# Mutating an antibody Fv against ribosomal protein eS6

The target is small ribosomal subunit protein eS6: MKIVISDPKTGKSYQIELGEAESKKLIGMKIGDKIDGNLLGLPGYELQITGGSDKDGFPMRRDVTGAGRKKVLLSGPPGFRPKKKGERRRKYVRGNQISEAIVQVNTKITKYGEKPLDEIFKPKEG

The starting Fv, numbered sequentially along each chain: VH: QVQLVQSGAEVKKPGASVKVSCKASGYTFTDYDIHWVRQAPGQGLEWMGYIDLLDIDIKYNEKFKGKATMTSDTSASTAYMELSSLRSDDTAVYYCAREADKDSEDIGYWGQGTTVTVSS VL: DIVMTQSPSTLSASVGDRVTITCKASQSIDDLEAWYQQKPGKAPKLLISDGKNLHSGVPSRFSGSGSGTEFTLTISSLQPDDFATYFCQQYFDLPYTFGQGTKLEIK

Backbone model:
């Protein structure tokens, strides 16, 4: 499971690849829930789940209850980009709850730790 | 009334191909996905995939990628499934089916089935 | 793939009996589970959707229950028309998968 971390202050994004054991800790969490950054090696940080994607490319939606893949009438993203004003379409999406089917979880920083993310994620050479 | 009428039984030799048709009536064809399901003789049901007829978005069961090709003709309200490089273990009844309701993820309306027999 | 395991594989019963067929999923599938009836030479017929919702035109003696990993189909009083093969199916994740079937036979 990949965690994408968006920094609202800088506009930068970072990625963490979680192993199976760490990924299981996220199962059952919902869009809007907060993750303690200590669980991700980010002491002092707090992240909020904003979305995600399943293994078949279906995006999670905050307004769809459960962990299942459901067909929902949509007027906009995620899951549907209308080509005309007022266009709506029934599209498959994932519910708002993380399950074993989710391969990517999108988050944003809601509290900052002391160490900047550029230091935590800095490559050996750049 | 929702109705799915499939093409008739086919007898084919190994290596041949077959194209099964599924003509829909009684509803707006592009409003619902069409699923394909097979049943080998004396066996259970196996989901092959679906086609979203509005966006032409196709999801195959990986087991049938390269074997099955799902297409449609919206002007004829007809879905098709072509099976290529037929083998004896492709002998089965093949069903098309529509989802039960606009807000449903299950399969509600089934065609009568098309028997495909592959024998030398 | 999500494995759907039905039990029993064969069930013998008499008209008027109450019967229960169980379906177990290899992972949680929420309530995204359906039940089908199939008679020899015929297409399957949807009975139950979302674990418990009776499909239009299905007799009220059929009921479904369960969520997560374990689901049941119950027929409260068997009729002669109910002797058939029953399949469960999950639509939580792709590929959709069916149980192996339960054949309901006259005792």
């Amino acid at each position: 499971m990949k965690i994408v971390i968006s920094d609202p202050k800088t506009g930068k994004s970072y990625q963490i690849e979680l192993g199976e054991a760490e990924s299981k800790k996220l199962i059952g969490m919902k869009i809007g829930d907060k993750i303690d950054g200590n669980l991700l090696g980010l002491p002092g940080y707090e992240l909020q789940i904003t979305g995600g994607s399943d293994k078949d490319g279906f995006p999670m939606r905050r307004d769809v209850t459960g962990a299942g893949r459901k067909k929902v009438l949509l007027s906009g993203p995620p899951g549907f980009r209308p080509k005309k004003k007022g266009e709506r379409r029934r599209k498959y999406v994932r519910g708002n709850q993380i399950s074993e089917a989710i391969v990517q979880v999108n988050t944003k920083i809601t509290k900052y730790g002391e160490k900047p993310l550029d230091e935590i994620f800095k490559p050996k050479e750049g | 009334q929702v109705q799915l009428v499939q093409s008739g039984a086919e007898v084919k030799k190994p290596g041949a191909s077959v194209k099964v048709s599924c003509k829909a009536s009684g509803y707006t064809f592009t409003d619902y996905d069409i699923h394909w399901v097979r049943q080998a003789p004396g066996q259970g049901l196996e989901w092959m995939g679906y086609i979203d007829l509005l966006d032409i978005d196709i999801k195959y069961n990986e087991k049938f990628k390269g074997k099955a090709t799902m297409t449609s003709d919206t002007s004829a309200s007809t879905a098709y499934m072509e099976l290529s490089s037929l083998r004896s273990d492709d002998t089965a009844v093949y069903y098309c089916a529509r989802e039960a309701d606009k807000d449903s993820e299950d399969i509600g309306y089934w065609g009568q089935g098309t028997t495909v027999t592959v024998s030398s | 793939d999500i494995v759907m395991t039905q039990s029993p594989s064969t069930l013998s019963a008499s008209v008027g009996d109450r019967v229960t067929i169980t379906c177990k999923a290899s992972q949680s599938i929420d309530d995204l589970e359906a039940w089908y009836q199939q008679k020899p030479g015929k297409a399957p017929k949807l009975l139950i959707s979302d674990g418990k919702n009776l499909h239009s035109g299905v007799p009220s003696r059929f009921s479904g229950s369960g969520s997560g990993t374990e689901f049941t189909l119950t027929i409260s009083s068997l009729q002669p028309d109910d002797f058939a093969t029953y399949f469960c199916q999950q639509y939580f994740d792709l590929p959709y998968t069916f149980g192996q079937g339960t054949k309901l036979e006259i005792k």

All structures and binding effects described here are computed predictions, not measurements.

## VH p.Asp55Thr and VL p.Tyr96Phe

In the starting design, the first incumbent, VH Asp55 forms salt bridges with target Arg89 and Lys91, while VL Tyr96 lies against target Arg69 and hydrogen-bonds to it. With threonine and phenylalanine in their places, the variant ranks far worse. No reliable pose emerges; losing the carboxylate, the hydroxyl or both may be responsible.

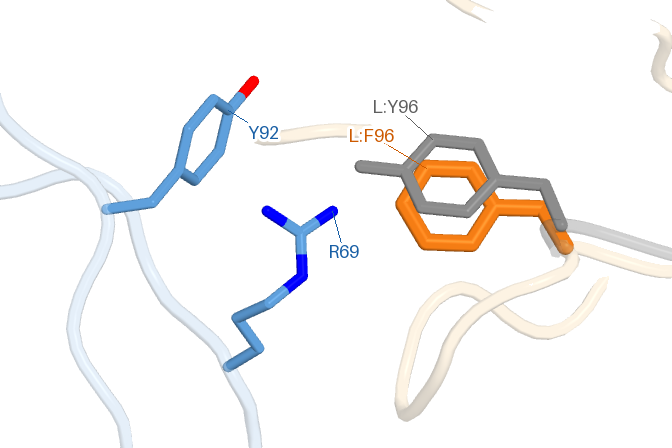
VL p.Tyr96Phe, with the old side chain gray, the new one orange, and target Arg69 and Tyr92 blue. The close-ups each come from a single predicted structure, whose polar contacts are dashed; some don't hold up in repeat predictions, and the text doesn't count them.

## VH p.Asp33Ile and VL p.Asp30Asn

VH Asp33 pairs with target Lys71, and VL Asp30 hydrogen-bonds to the backbone of target Ala67 and Gly68. The doubly neutralized variant ranks far worse and cannot be placed confidently. Since asparagine can still hydrogen-bond, the lost lysine pairing seems the likelier cost.

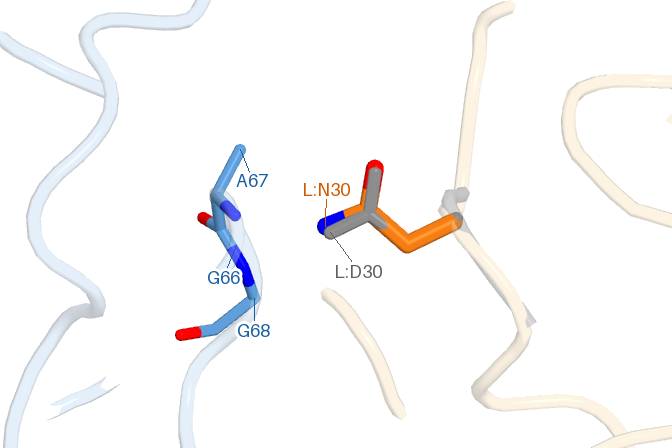
VL p.Asp30Asn, overlaid on the incumbent's pose beside target Gly66, Ala67 and Gly68.

## VH p.Tyr50Arg and VL p.Phe92Trp

VH Tyr50 hydrogen-bonds to target Arg69 and touches target Tyr92. VL Phe92 covers target Ala67 and Gly68, its backbone bonding to target Arg69 and Arg94. Arginine and tryptophan here rank far worse. The pose is uncertain, but charge repulsion or crowding by the larger ring is plausible.

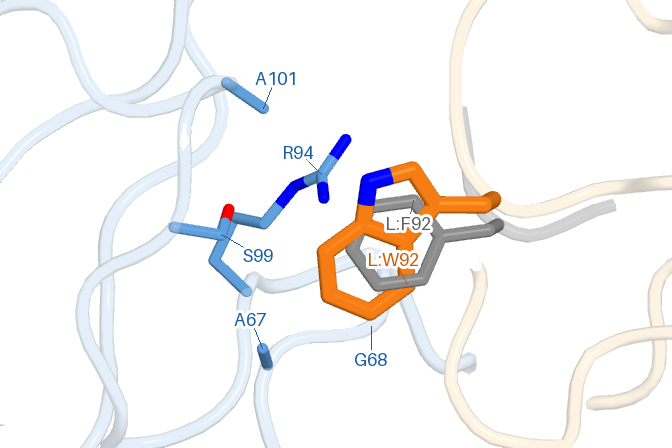
VL p.Phe92Trp, overlaid on the incumbent's pose near target Ala67, Gly68 and Arg94.

## VH p.Glu99Asp and VH p.Asp101Arg

This variant shortens VH Glu99, which salt-bridges target Lys71, and reverses the charge of VH Asp101, which has no steady target contact. It ranks far worse, without a dependable pose. The shorter acid may miss the lysine, and arginine may be repelled by the basic surface.

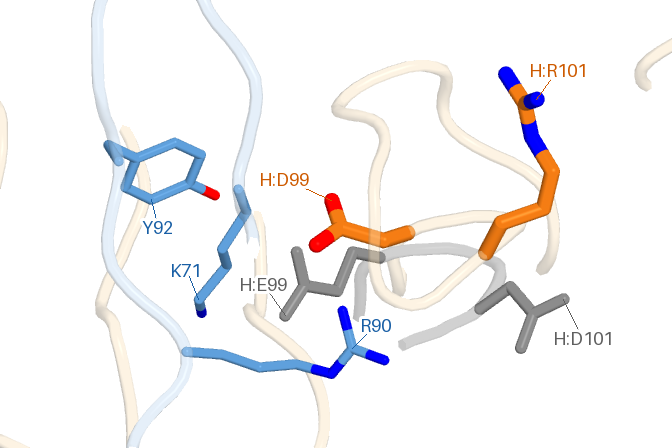
VH p.Glu99Asp and p.Asp101Arg with target Lys71, Arg90 and Tyr92.

## VH p.Asp103Glu and VL p.Tyr96Trp

VH Asp103 only grazes target Arg90, whereas VL Tyr96 bonds to target Arg69. Enlarging both leaves the ranking about level, and the incumbent stays. VH Glu103 brushes target Lys71, Leu73 and Arg90, and VL Trp96 skims target Arg69 and Tyr92. Small packing changes elsewhere may cancel, and the VL Tyr96 hydroxyl appears dispensable.

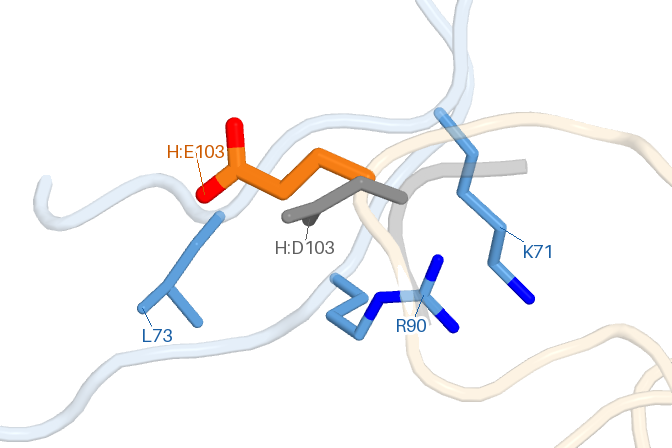
VH p.Asp103Glu with target Lys71, Leu73 and Arg90.

## VL p.Asp93Tyr and VL p.Leu94Asn

VL Asp93 bridges target Lys55 and Arg94, although target Asp54 and Asp56 lie close. VL Leu94 rests on target Asp56 and Arg69, its backbone bonding to target Lys55. Replacing both ranks far worse and leaves the pose unresolved, perhaps because charge pairing and nonpolar packing disappear together.

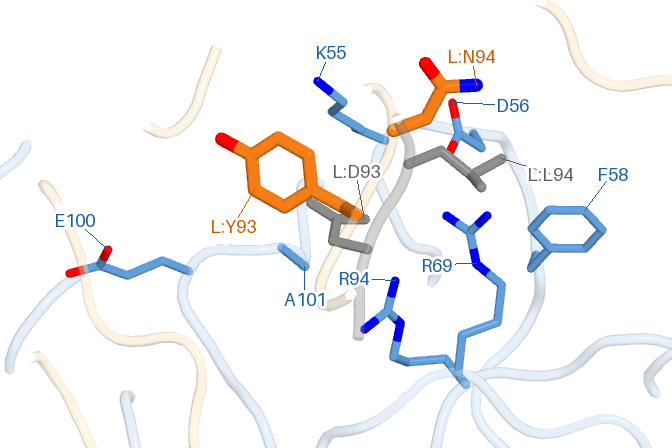
VL p.Asp93Tyr and p.Leu94Asn among target Lys55, Asp56, Arg69 and Arg94.

## VH p.Lys102Glu and VH p.Asp103Leu

VH Lys102 lies against target Arg90 and makes a backbone hydrogen bond to it; VH Asp103 hardly reaches that arginine. With glutamate and leucine, the design ranks far better and becomes the incumbent.

VH Glu102 salt-bridges target Arg90, VH Leu103 settles against target Lys71, Val72 and Arg90, and VL Leu32 gains contact with target Lys70. Repulsion probably turns into attraction, while leucine can cover the valine and the hydrocarbon stems of the basic side chains. Neither mutation can be credited alone.

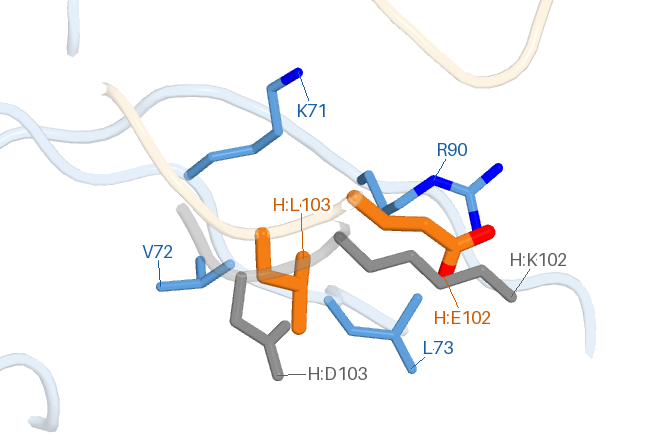
VH p.Lys102Glu and p.Asp103Leu with target Lys71, Val72, Leu73 and Arg90.

## VH p.Leu103Tyr and VL p.Leu94Trp

Aromatic rings replace VH Leu103, which contacts target Lys71, Val72 and Arg90, and VL Leu94, which meets target Lys55, Asp56 and Arg69. The result ranks far worse than the new incumbent. Either ring may be too bulky, though there is no trustworthy pose to show it.

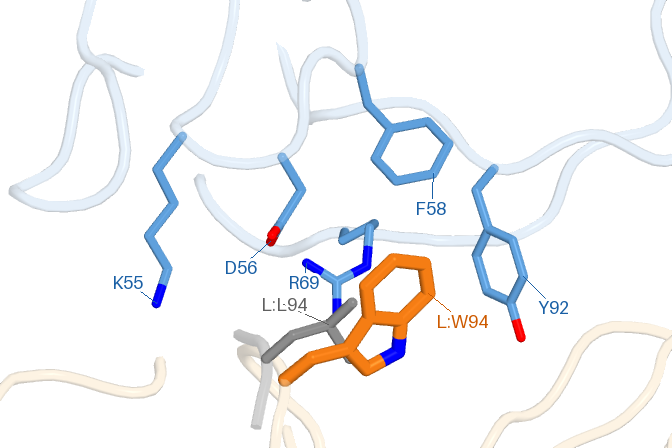
VL p.Leu94Trp near target Lys55, Asp56, Phe58 and Arg69.

## VH p.Leu103Asp and VL p.Phe92Tyr

VH Leu103, lying over target Val72 and its neighbours, reverts to aspartate, and VL Phe92, against target Ala67, Gly68 and Ser99, gains a hydroxyl. This pair ranks far worse. Its placement is unclear; lost nonpolar packing or a poorly accommodated hydroxyl could explain the drop.

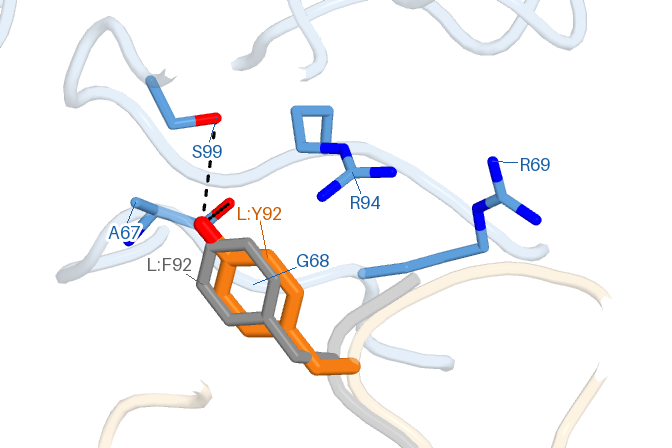
VL p.Phe92Tyr with target Ala67, Gly68, Arg69, Arg94 and Ser99.

## VL p.Asp30Glu and VL p.Tyr96Glu

VL Asp30 hydrogen-bonds to the backbone of target Ala67 and Gly68, and VL Tyr96 to target Arg69. Glutamate at both positions ranks better, and both mutations pass into the incumbent.

VL Glu30 keeps the bond to target Ala67 and leans on target Gly66, while VL Glu96 salt-bridges target Arg69. VH Leu103 now reaches target Leu73 and VL Leu94 reaches target Phe58, although VH Tyr50 loses its bond to target Arg69. The new charge pair is a likely contributor, but its effect is not isolated.

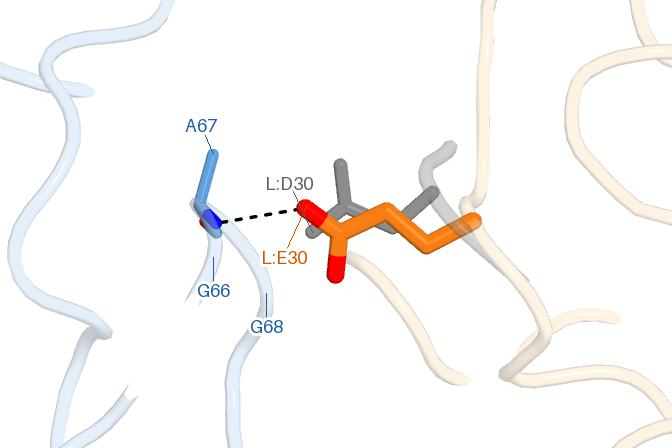
VL p.Asp30Glu beside target Gly66, Ala67 and Gly68.

## VH p.Leu54Asp and VH p.Asp55Tyr

VH Leu54 touches target Arg89, and VH Asp55 pairs with target Lys91. Shifting the acid along the loop and adding tyrosine ranks worse. VH Asp54 salt-bridges target Arg89, but VH Tyr55 makes only glancing contact with target Arg89 and Lys91. The new bridge apparently does not repay the lost bridge and packing.

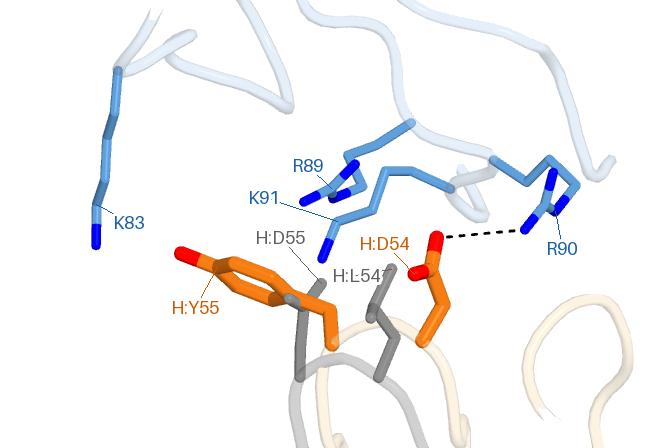
VH p.Leu54Asp and p.Asp55Tyr with target Lys83, Arg89, Arg90 and Lys91.

## VH p.Tyr50Asp and VL p.Asp93Trp

VH Tyr50 sits against target Tyr92, and VL Asp93 bridges target Lys55 and Arg94. Mutated together, they give a design that ranks far worse. VH Asp50 scarcely meets target Arg69, VL Trp93 lies on target Lys55, Glu100 and Ala101, and VL Phe92 loses its backbone bond to target Arg69. The losses seem to outweigh a new bridge between VH Asp52 and target Lys91.

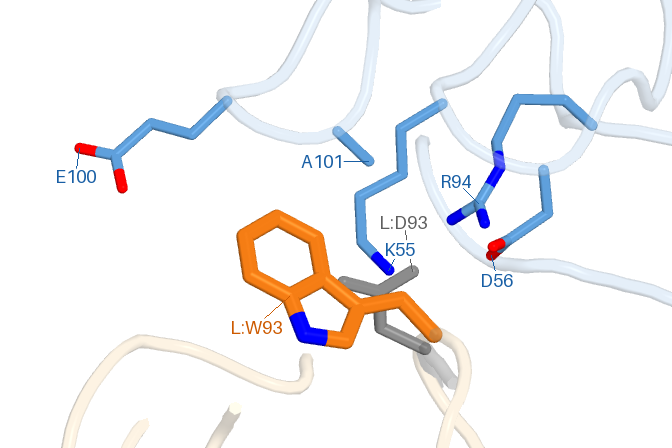
VL p.Asp93Trp with target Lys55, Arg94, Glu100 and Ala101.

## VL p.Leu32Ser and VL p.Leu94Tyr

VL Leu32 covers target Gly68 and Lys70; VL Leu94 contacts target Lys55, Asp56, Phe58 and Arg69. The serine and tyrosine variant ranks far worse. VL Tyr94 retains those contacts and adds a hydrogen bond to target Arg69, but VL Ser32 only grazes target Lys70, and VH Lys59 leaves target Phe58. Lost packing may cost more than new polar contacts return.

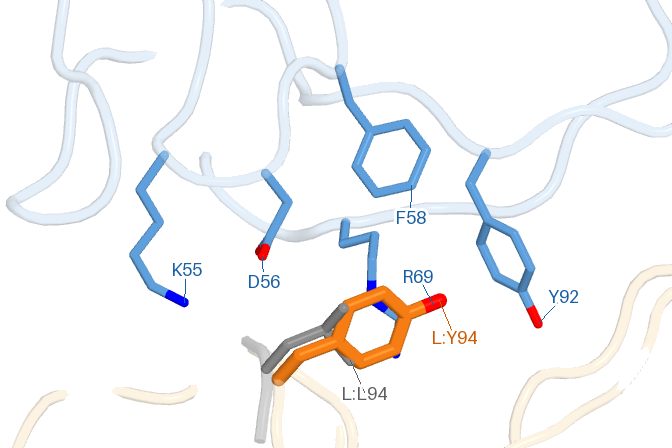
VL p.Leu94Tyr among target Lys55, Asp56, Phe58 and Arg69.

## VH p.Asp33Trp and VL p.Asp93Trp

Tryptophans replace VH Asp33, the partner of target Lys71, and VL Asp93, the partner of target Lys55 and Arg94. Against the incumbent, this ranks far worse. VH Trp33 touches target Lys71, Lys91 and Tyr92, VL Trp93 packs as before, and the backbone bond between VL Phe92 and target Arg69 again disappears. Aromatic contact looks a poor substitute for these salt bridges.

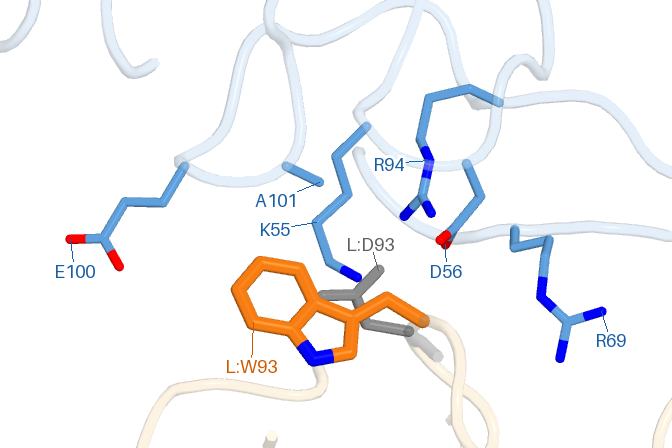
VL p.Asp93Trp near target Lys55, Arg69, Arg94, Glu100 and Ala101.

## VL p.Tyr91Arg and VL p.Phe92His

VL Tyr91 brushes target Arg69, and VL Phe92 contacts target Ala67, Gly68, Arg69 and Arg94. With arginine and histidine, the design ranks worse. VL Arg91 gains a backbone bond to target Arg69 and VL His92 preserves the old contacts, so local interactions do not explain the result. The cost may lie elsewhere: VH Asp31 and Glu102 lose their salt bridges to target Arg90.

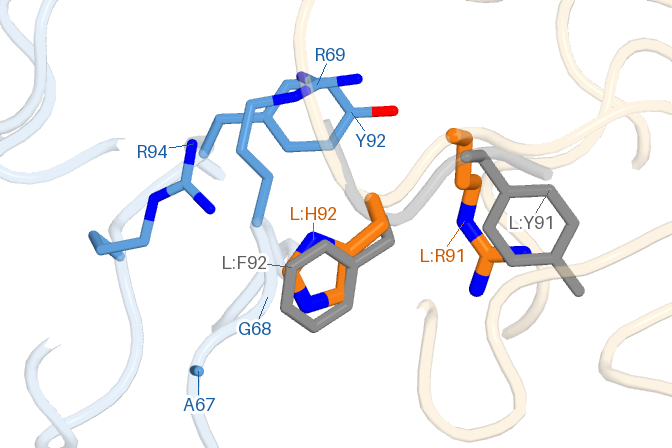
VL p.Tyr91Arg and p.Phe92His with target Ala67, Gly68, Arg69 and Arg94.

## VH p.Lys102Glu and p.Asp103Leu with VL p.Asp30Glu and p.Tyr96Glu

The best design carries these four mutations, has a confidently predicted interface and ranks far better than the start: VH: QVQLVQSGAEVKKPGASVKVSCKASGYTFTDYDIHWVRQAPGQGLEWMGYIDLLDIDIKYNEKFKGKATMTSDTSASTAYMELSSLRSDDTAVYYCAREADELSEDIGYWGQGTTVTVSS VL: DIVMTQSPSTLSASVGDRVTITCKASQSIEDLEAWYQQKPGKAPKLLISDGKNLHSGVPSRFSGSGSGTEFTLTISSLQPDDFATYFCQQYFDLPETFGQGTKLEIK

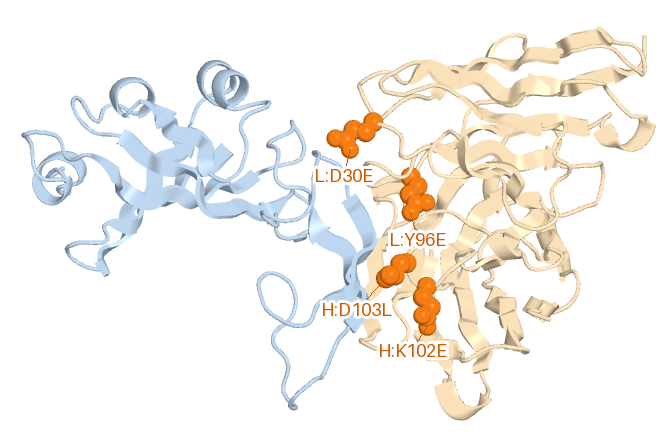
The whole complex, with the target pale blue, the Fv pale orange and the mutated side chains as orange spheres.

The predictions favor acids facing the target's basic residues: VH Asp33 and Glu99 for target Lys71, VH Asp31 and Glu102 for target Arg90, VH Asp55 for target Lys91, VL Glu96 for target Arg69, and VL Asp93 for target Lys55 and Arg94.

Between these charges, they favor moderately sized nonpolar side chains, with leucine at VH 54 and 103 and at VL 32 and 94. VH Tyr50 supplies a ring against target Tyr92, while VL Glu30 and Phe92 hold the target's Gly66–Gly68 loop through hydrogen bonding and packing.

They disfavor variants that add arginine, trade paired acids for neutral or aromatic residues, or make the packing leucines polar or bulky. Because every variant pairs two mutations, these preferences are firmer as a pattern than at any single position.